Engineer: The target is an HTH-like domain-containing protein from Flavobacteriales, or possibly one domain of it. Its sequence is: MEIKELSDILSHNYTNAYNGEKVVQIHLFGIKYGEIIRKEKYSSKDIINQSGLNESYVTELNKGIKLREKVVFENDELELNNLGKILKDNYENAKNGETVSSIYLFGIKYGKLIKTKNYSINEIISISEINDSYFAELNKGIKLSEYITIK

The starting design is a 91-residue minibinder: PSFDELVKLIQEVLDEAEELLRRLKNKEISDEELDRKDDEILDKIALYYKLSDNFSPKDKKENYARLKEVNIVAQMILFEDYHQKQARKAQ

Predicted starting complex, target first:
């Protein structure tokens, strides 16, 4: 999605908003398109200027983008923390000699989620408090998730 | 092995991983060769950790940035492979 298309949408939403709802439409635009804006590294100032809106609205667009990121970040943070806790529990409850197997099984079970969400393997290990040396085993388990399903 | 040999090992692994990632992004590698080379890289990462246990935390800290970079590139290979396979399934 190009910056001009985004700017045209913002201009349309702003122009068609009732008085008293114009700023709300800028916030909702930032929530809806905030991921694209950040991914493509578009400037909020450029979007506002190309929309023909007052430059003072740059702050309101940034508030909408931040709100989108805060909601997504908080949910991902909870999920990432849960993954680390599950890995920790699997590791600590593994029978002697089954520690590596527990890491492989974790990687197989959650590997599609980890890859879909692009979660850092190092951060999962850090949260789990297991030794960083298990990076290779966890990576291999995640690879196997494409071929193996655990109920 | 000496600590200098471990520094060389991890630097070689980084160079290998970066080249593998480049070939993968450019679609210059088969799935079979990718799997083999990726396993070789992961095995060398595991070997580095195993051998490094014999060295002081101070020495390990000097190599820490390279190790983090290797792990990041290895993860990028994993995710790029997944992305390409998903794109092929969507065709």
């Amino acid at each position: 999605m190009e910056i001009k298309e985004l700017s045209d949408i913002l201009s349309h939403n702003y122009t068609n908003a009732y008085n008293g709802e114009k700023v709300v439409q800028i916030h909702l635009f930032g929530i809806k398109y905030g991921e694209i804006i950040r991914k493509e590294k578009y400037s909020s100032k450029d979007i506002i200027n190309q929309s023909g809106l007052n430059e003072s609205y740059v702050t309101e667009l940034n508030k909408g983008i931040k709100l989108r990121e805060k909601v997504v970040f908080e949910n991902d943070e909870l999920e990432l923390n849960n993954l680390g806790k599950i890995l920790k529990d699997n590791y600590e409850n593994a029978k002697n000699g089954e520690t590596v197997s527990s890491i492989y099984l974790f990687g197989i079970k959650y590997g599609k989620l980890i890859k879909t969400k692009n979660y850092s393997i190092n951060e999962i290990i850090s949260i789990s408090e297991i030794n960083d040396s298990y990076f290779a085993e966890l990576n291999k388990g995640i690879k196997l998730s494409e071929y193996i399903t655990i109920k | 092995p000496s600590f200098d040999e471990l520094v060389k090992l991890i630097q070689e692994v980084l160079d290998e991983a970066e080249e593998l990632l480049r070939r993968l992004k450019n679609k210059e590698i088969s799935d079979e060769e990718l799997d083999r080379k990726d396993d070789e890289i992961l095995d060398k990462i595991a070997l580095y950790y195993k051998l490094s246990d014999n060295f002081s935390p101070k020495d390990k800290k000097e190599n820490y940035a390279r190790l983090k970079e290797v792990n990041i590139v290895a993860q990028m290979i994993l995710f790029e492979d997944y992305h390409q396979k998903q794109a092929r399934k969507a065709q």

Where does it sit?

Analyst: On a mostly helical stretch of the target, from I114 to Y147. The binder's second helix lies against target F135 and A136 and forms salt bridges with K140 and K143. Its third helix also meets F135, along with I114, K115, the N118 to S120 loop and the area around E146. Every structure and outcome here is a computer prediction, with no laboratory measurement behind it. Each variant is built on the best design so far, the reference, and compared with it.

Engineer: What does N63A do? Binder N63, in the third helix, has no lasting contact with the target.

Analyst: It is predicted to be helpful, and this variant becomes the reference. A63 makes no contact either, but binder Y64 now hydrogen-bonds to target N131 and rests against D132, while the backbone of binder K68 bonds to target N122. Alanine favors helices, so it may steady this stretch and position its neighbors.

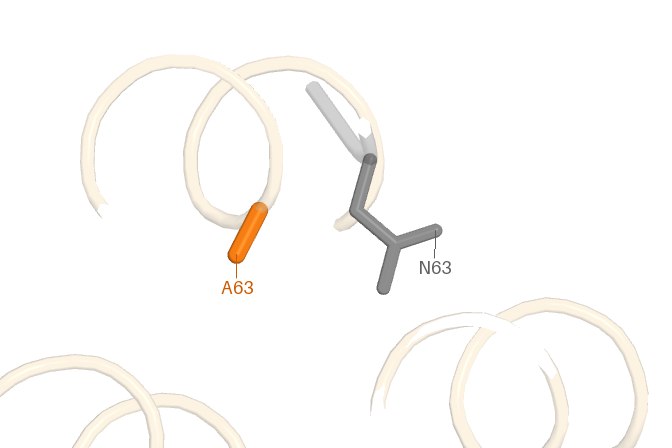
N63A, with the old side chain in gray and the new one in orange; target residues, blue in these close-ups, are too distant to appear. Only one of the repeated predictions is pictured each time, with dashes for its possible hydrogen bonds; some don't hold up in repeat predictions, and the text doesn't count them.

Engineer: And S56N with L78I? Binder S56 is a loop residue with no regular contact, while L78, in the third helix, lies against target K115, I142 and K143.

Analyst: The pair is predicted to be very harmful. N56 still touches nothing, and I78 exchanges target I142 for N139. Binder I45 leaves target F135, other contacts fall away, and new ones appear at target E21 and K70, suggesting a shifted pose. Isoleucine branches near the backbone and may fit poorly, though neither mutation is tested alone.

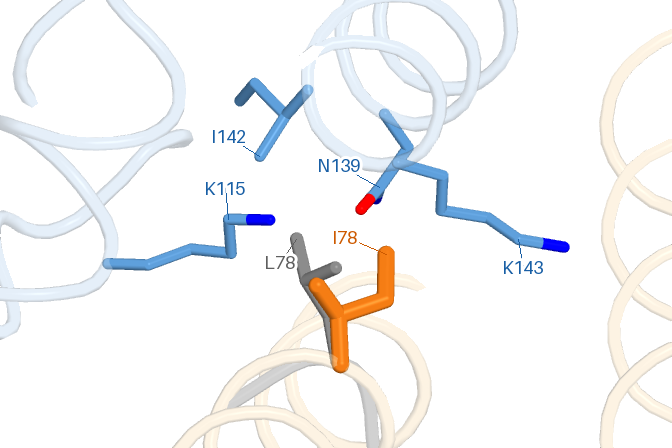
L78I with target K115, N139, I142 and K143, the old binder overlaid on the new pose.

Engineer: What about D38N with Y82S? Binder D38, in the second helix, forms a salt bridge with target K143. Y82, in the third, leans on target K115 and E146.

Analyst: Together they are predicted to be helpful, so both join N63A in the reference. S82 hydrogen-bonds to target E146, and binder K85 gains a bond to target Y147. N38 has no stable contact, and binder D39 also lets go of target K143, leaving that bridge to D35. The smaller serine may let the helix end settle closer, but the credit belongs to the pair.

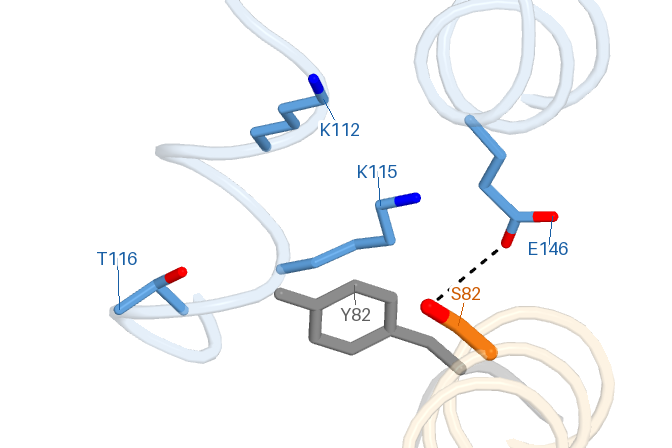
Y82S beside target K112, K115, T116 and E146.

Engineer: Binder F79, in the third helix, rests on target I114, K115 and N118. How does F79V fare?

Analyst: It is predicted to be harmless, with no real gain, so the reference keeps F79. Valine only grazes target K115 and N118, but binder L78 and S82 now lie against K115, and binder Q75 bonds to N118. Those neighbors may make up for the missing ring.

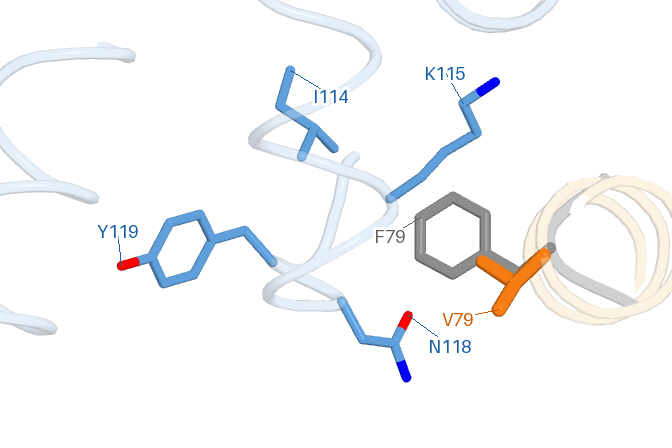
F79V among target I114, K115, N118 and Y119.

Engineer: Suppose L42S comes with S82R. Binder L42, in the second helix, sits against target A136, N139 and K140, and S82 bonds to target E146.

Analyst: That combination is predicted to be severely harmful, and the binder has no reliable placement. Serine removes much of the nonpolar surface at 42, while arginine adds bulk and positive charge near target K115. Either or both could be responsible.

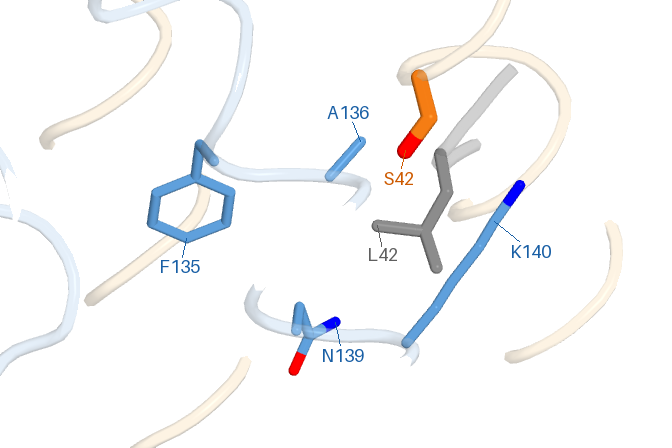
L42S with target F135, A136, N139 and K140.

Engineer: What if binder F79, on target I114, K115 and N118, changes through F79E?

Analyst: This mutation is predicted to be very harmful. Glutamate just brushes target N118 and forms no salt bridge with K115. Since valine is tolerated, losing the ring seems insufficient to explain it. More likely, a charge is costly beside nonpolar target I114.

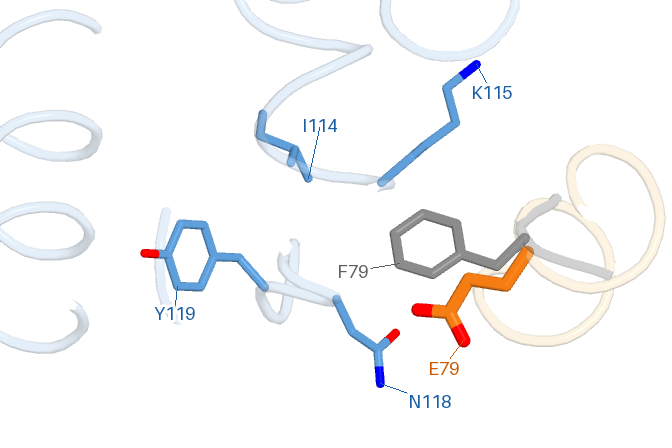
F79E near target I114, K115, N118 and Y119.

Engineer: How about L78E with F79P? Binder L78 now lies against target I142 and K143, next to F79 on I114, K115 and N118.

Analyst: The two are predicted to be highly harmful. E78 touches target K115 instead, P79 holds no contact, and binder S82 and K85 lose their bonds to target E146 and Y147. Proline may bend the helix and glutamate may suit target I142 poorly, but their effects cannot be separated.

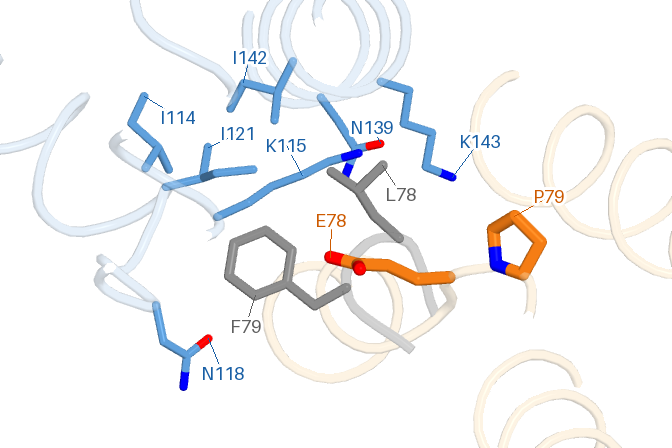
L78E and F79P with target I114, K115, N118, I121, N139, I142 and K143.

Engineer: Binder A74, in the third helix, touches the ring of target F135. What happens with A74G?

Analyst: Removing that methyl group is predicted to be very harmful, leaving no dependable pose. Alanine probably fits snugly against the ring. Glycine would leave a gap and also make the helix more flexible.

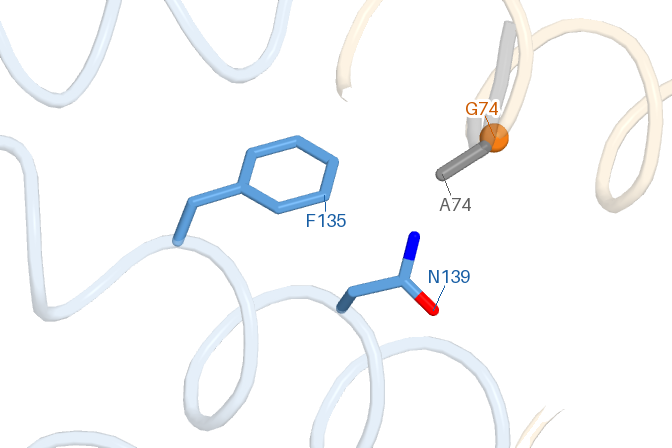
A74G by target F135 and N139, the variant overlaid on the earlier design's pose.

Engineer: And S52A? Binder S52 is in the second helix and keeps no contact with the target.

Analyst: It is predicted to be harmless, but brings no benefit, so the reference stands. A52 also stays clear of the target, which probably explains why exchanging these small side chains matters little.

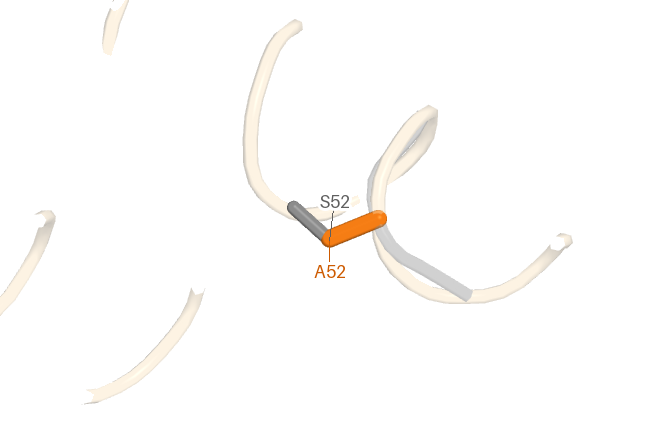
S52A, with no target residue near enough to draw.

Engineer: Take L42H with F79Q. Binder L42 covers target A136, N139 and K140, and F79 covers I114, K115 and N118.

Analyst: This variant is predicted to be strongly harmful. H42 keeps touching target A136 and K140 and hydrogen-bonds to N139, while Q79 bonds to target N118 and the K115 backbone. However, binder I45 leaves target F135, and binder K85 approaches the like charge of target K143. The new bonds apparently fail to repay the loss of nonpolar packing, though the blame cannot be divided.

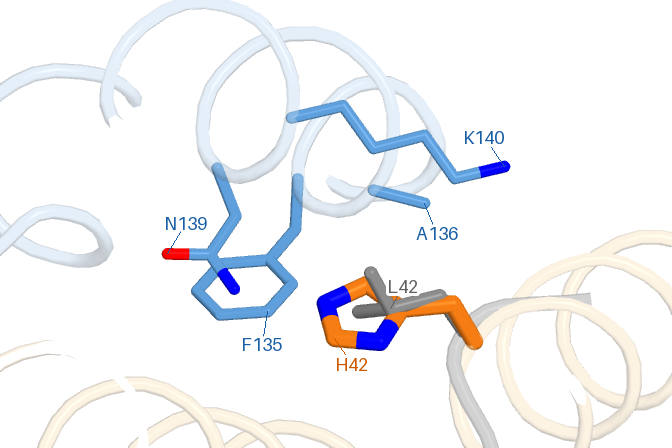
L42H against target F135, A136, N139 and K140.

Engineer: Binder D35, in the second helix, makes a salt bridge with target K143. What comes of D35K?

Analyst: The charge reversal is predicted to be very harmful, and no trustworthy pose emerges. It removes the remaining bridge to target K143 and presumably replaces attraction with repulsion.

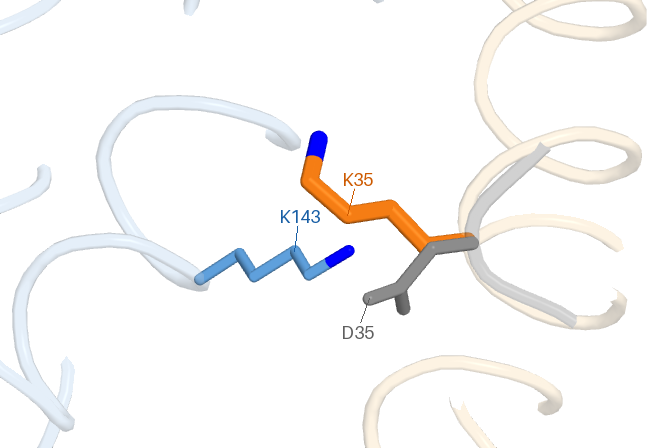
D35K and target K143, the variant superimposed on the earlier design's pose.

Engineer: What about Q75I? Binder Q75, in the third helix, hydrogen-bonds to the backbone of target Y119 and I121 and lies against S120 and I121.

Analyst: It is predicted to be severely harmful, with the binder's position left uncertain. Isoleucine's side chain cannot form hydrogen bonds, so it likely leaves those backbone groups covered but without a partner.

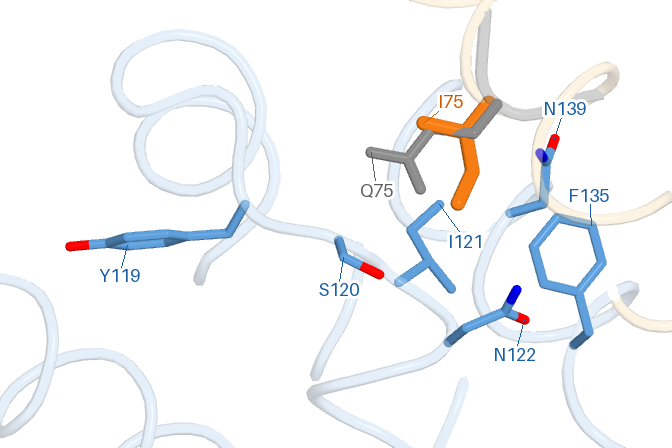
Q75I with target Y119, S120, I121, N122, F135 and N139, the variant placed on the earlier design's pose.

Engineer: Binder K68, in the third helix, has a salt bridge to target D132. It also touches target N122 and bonds to it through its own backbone. How does K68Q do?

Analyst: This one is predicted to be harmless, and with no clear advantage it is not carried forward. Q68 keeps the N122 contacts and hydrogen-bonds to D132, while binder L42 picks up target F135. A neutral polar partner seems enough for D132.

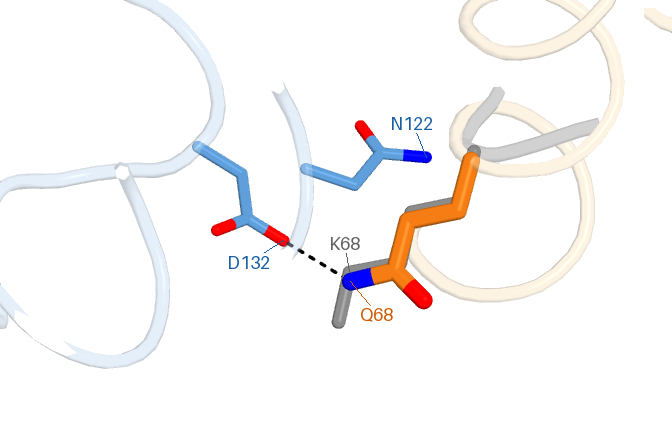
K68Q with target N122 and D132.

Engineer: And A74R, where the binder's alanine meets target F135?

Analyst: Arginine there is predicted to be very harmful, and the complex has no convincing arrangement. A long, charged side chain probably cannot fit where a methyl group meets the ring.

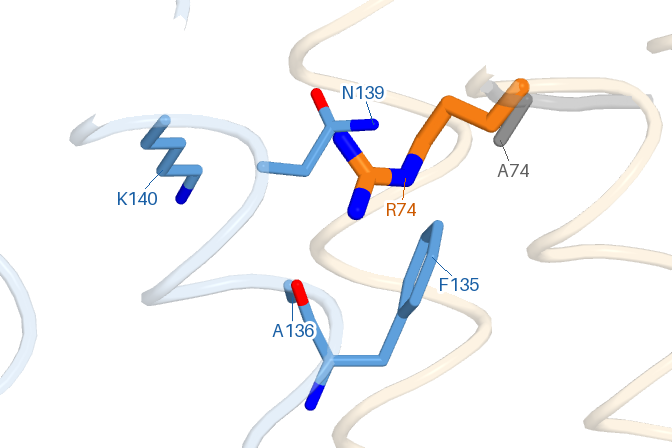
A74R near target F135, A136, N139 and K140, the variant overlaid on the earlier design's pose.

Engineer: What does L42E do on its own, given binder L42's contacts with target A136, N139 and K140?

Analyst: It is predicted to be highly harmful. E42 hydrogen-bonds to target N139, but loses the packing and makes no salt bridge with K140. The spot seems to want a nonpolar side chain, even with a lysine nearby.

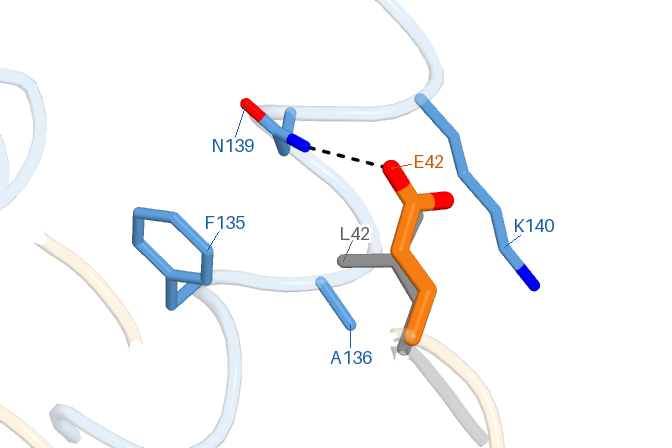
L42E beside target F135, A136, N139 and K140.

Engineer: How does A74F fare, putting a ring where binder A74 touches target F135?

Analyst: The larger side chain is predicted to be very harmful. F74 does contact target F135 and N139, but binder S82 and K85 lose their bonds to target E146 and Y147. The ring may wedge the helix away. Taken with glycine and arginine, this suggests a space sized for alanine.

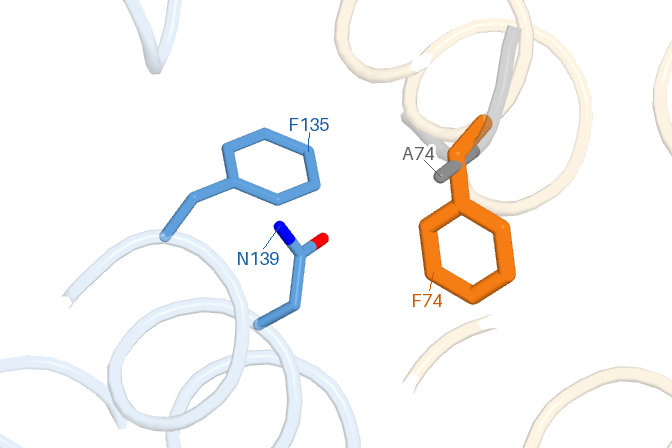
A74F against target F135 and N139.

Engineer: And L42Q, replacing the binder leucine that sits on target A136, N139 and K140?

Analyst: It is predicted to be harmful, though less so than glutamate. Q42 only skims target F135, A136 and N139. Binder D43, I45 and K85 lose their contacts with target K140, F135 and Y147, respectively. Glutamine probably avoids the cost of a charge but cannot replace leucine's nonpolar fit.

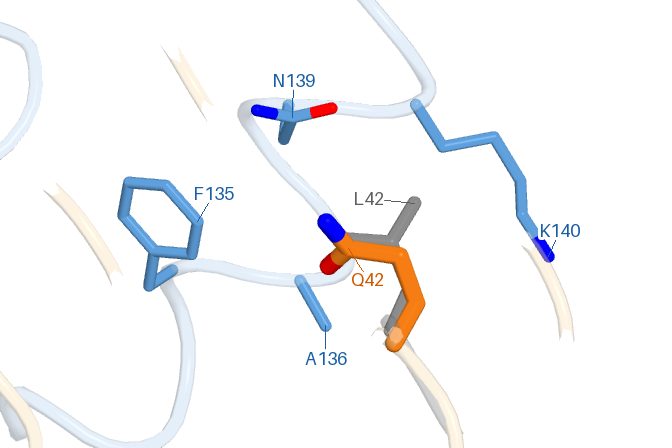
L42Q with target F135, A136, N139 and K140.

Engineer: Which design comes out best?

Analyst: The one carrying D38N, N63A and Y82S. It is predicted to be far better than the start, with a confidently modelled interface. Its sequence is: PSFDELVKLIQEVLDEAEELLRRLKNKEISDEELDRKNDEILDKIALYYKLSDNFSPKDKKEAYARLKEVNIVAQMILFEDSHQKQARKAQ

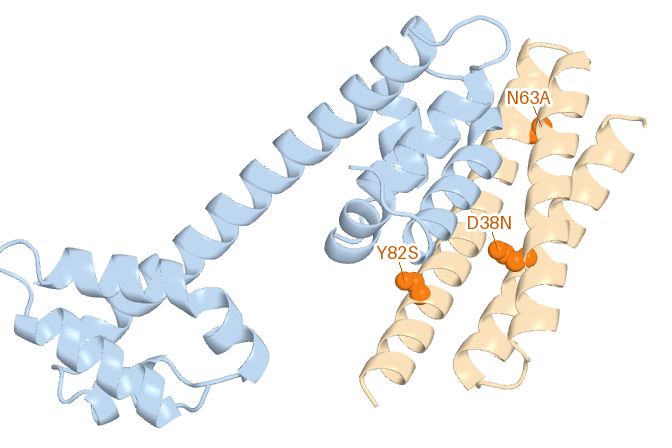
The final complex, with the target in pale blue, the binder in pale orange and the side chains changed from the start as orange spheres.

Engineer: So what does this target want from a binder?

Analyst: The predictions favor a close nonpolar fit around target F135 and A136, with leucine at binder 42, alanine at 74 and I45 alongside. They favor a nonpolar residue at binder 79, where phenylalanine or valine serves, and leucine at 78 against target I142, although 78 is only changed in pairs.

Among polar contacts, they favor an acid at binder 35 for target K143 and glutamine at 75 for the backbone of target Y119 and I121. Binder 68 can offer target D132 either lysine or glutamine. The best design also pairs binder D43, S82 and K85 with target K140, E146 and Y147, and has alanine at 63, which seems to help indirectly.

They argue against polar residues at binder 42, glycine or bulk at 74, a negative charge at 79, a positive one at 35, and a nonpolar replacement at 75. A new hydrogen bond is unlikely to be worth giving up a well-fitting nonpolar contact.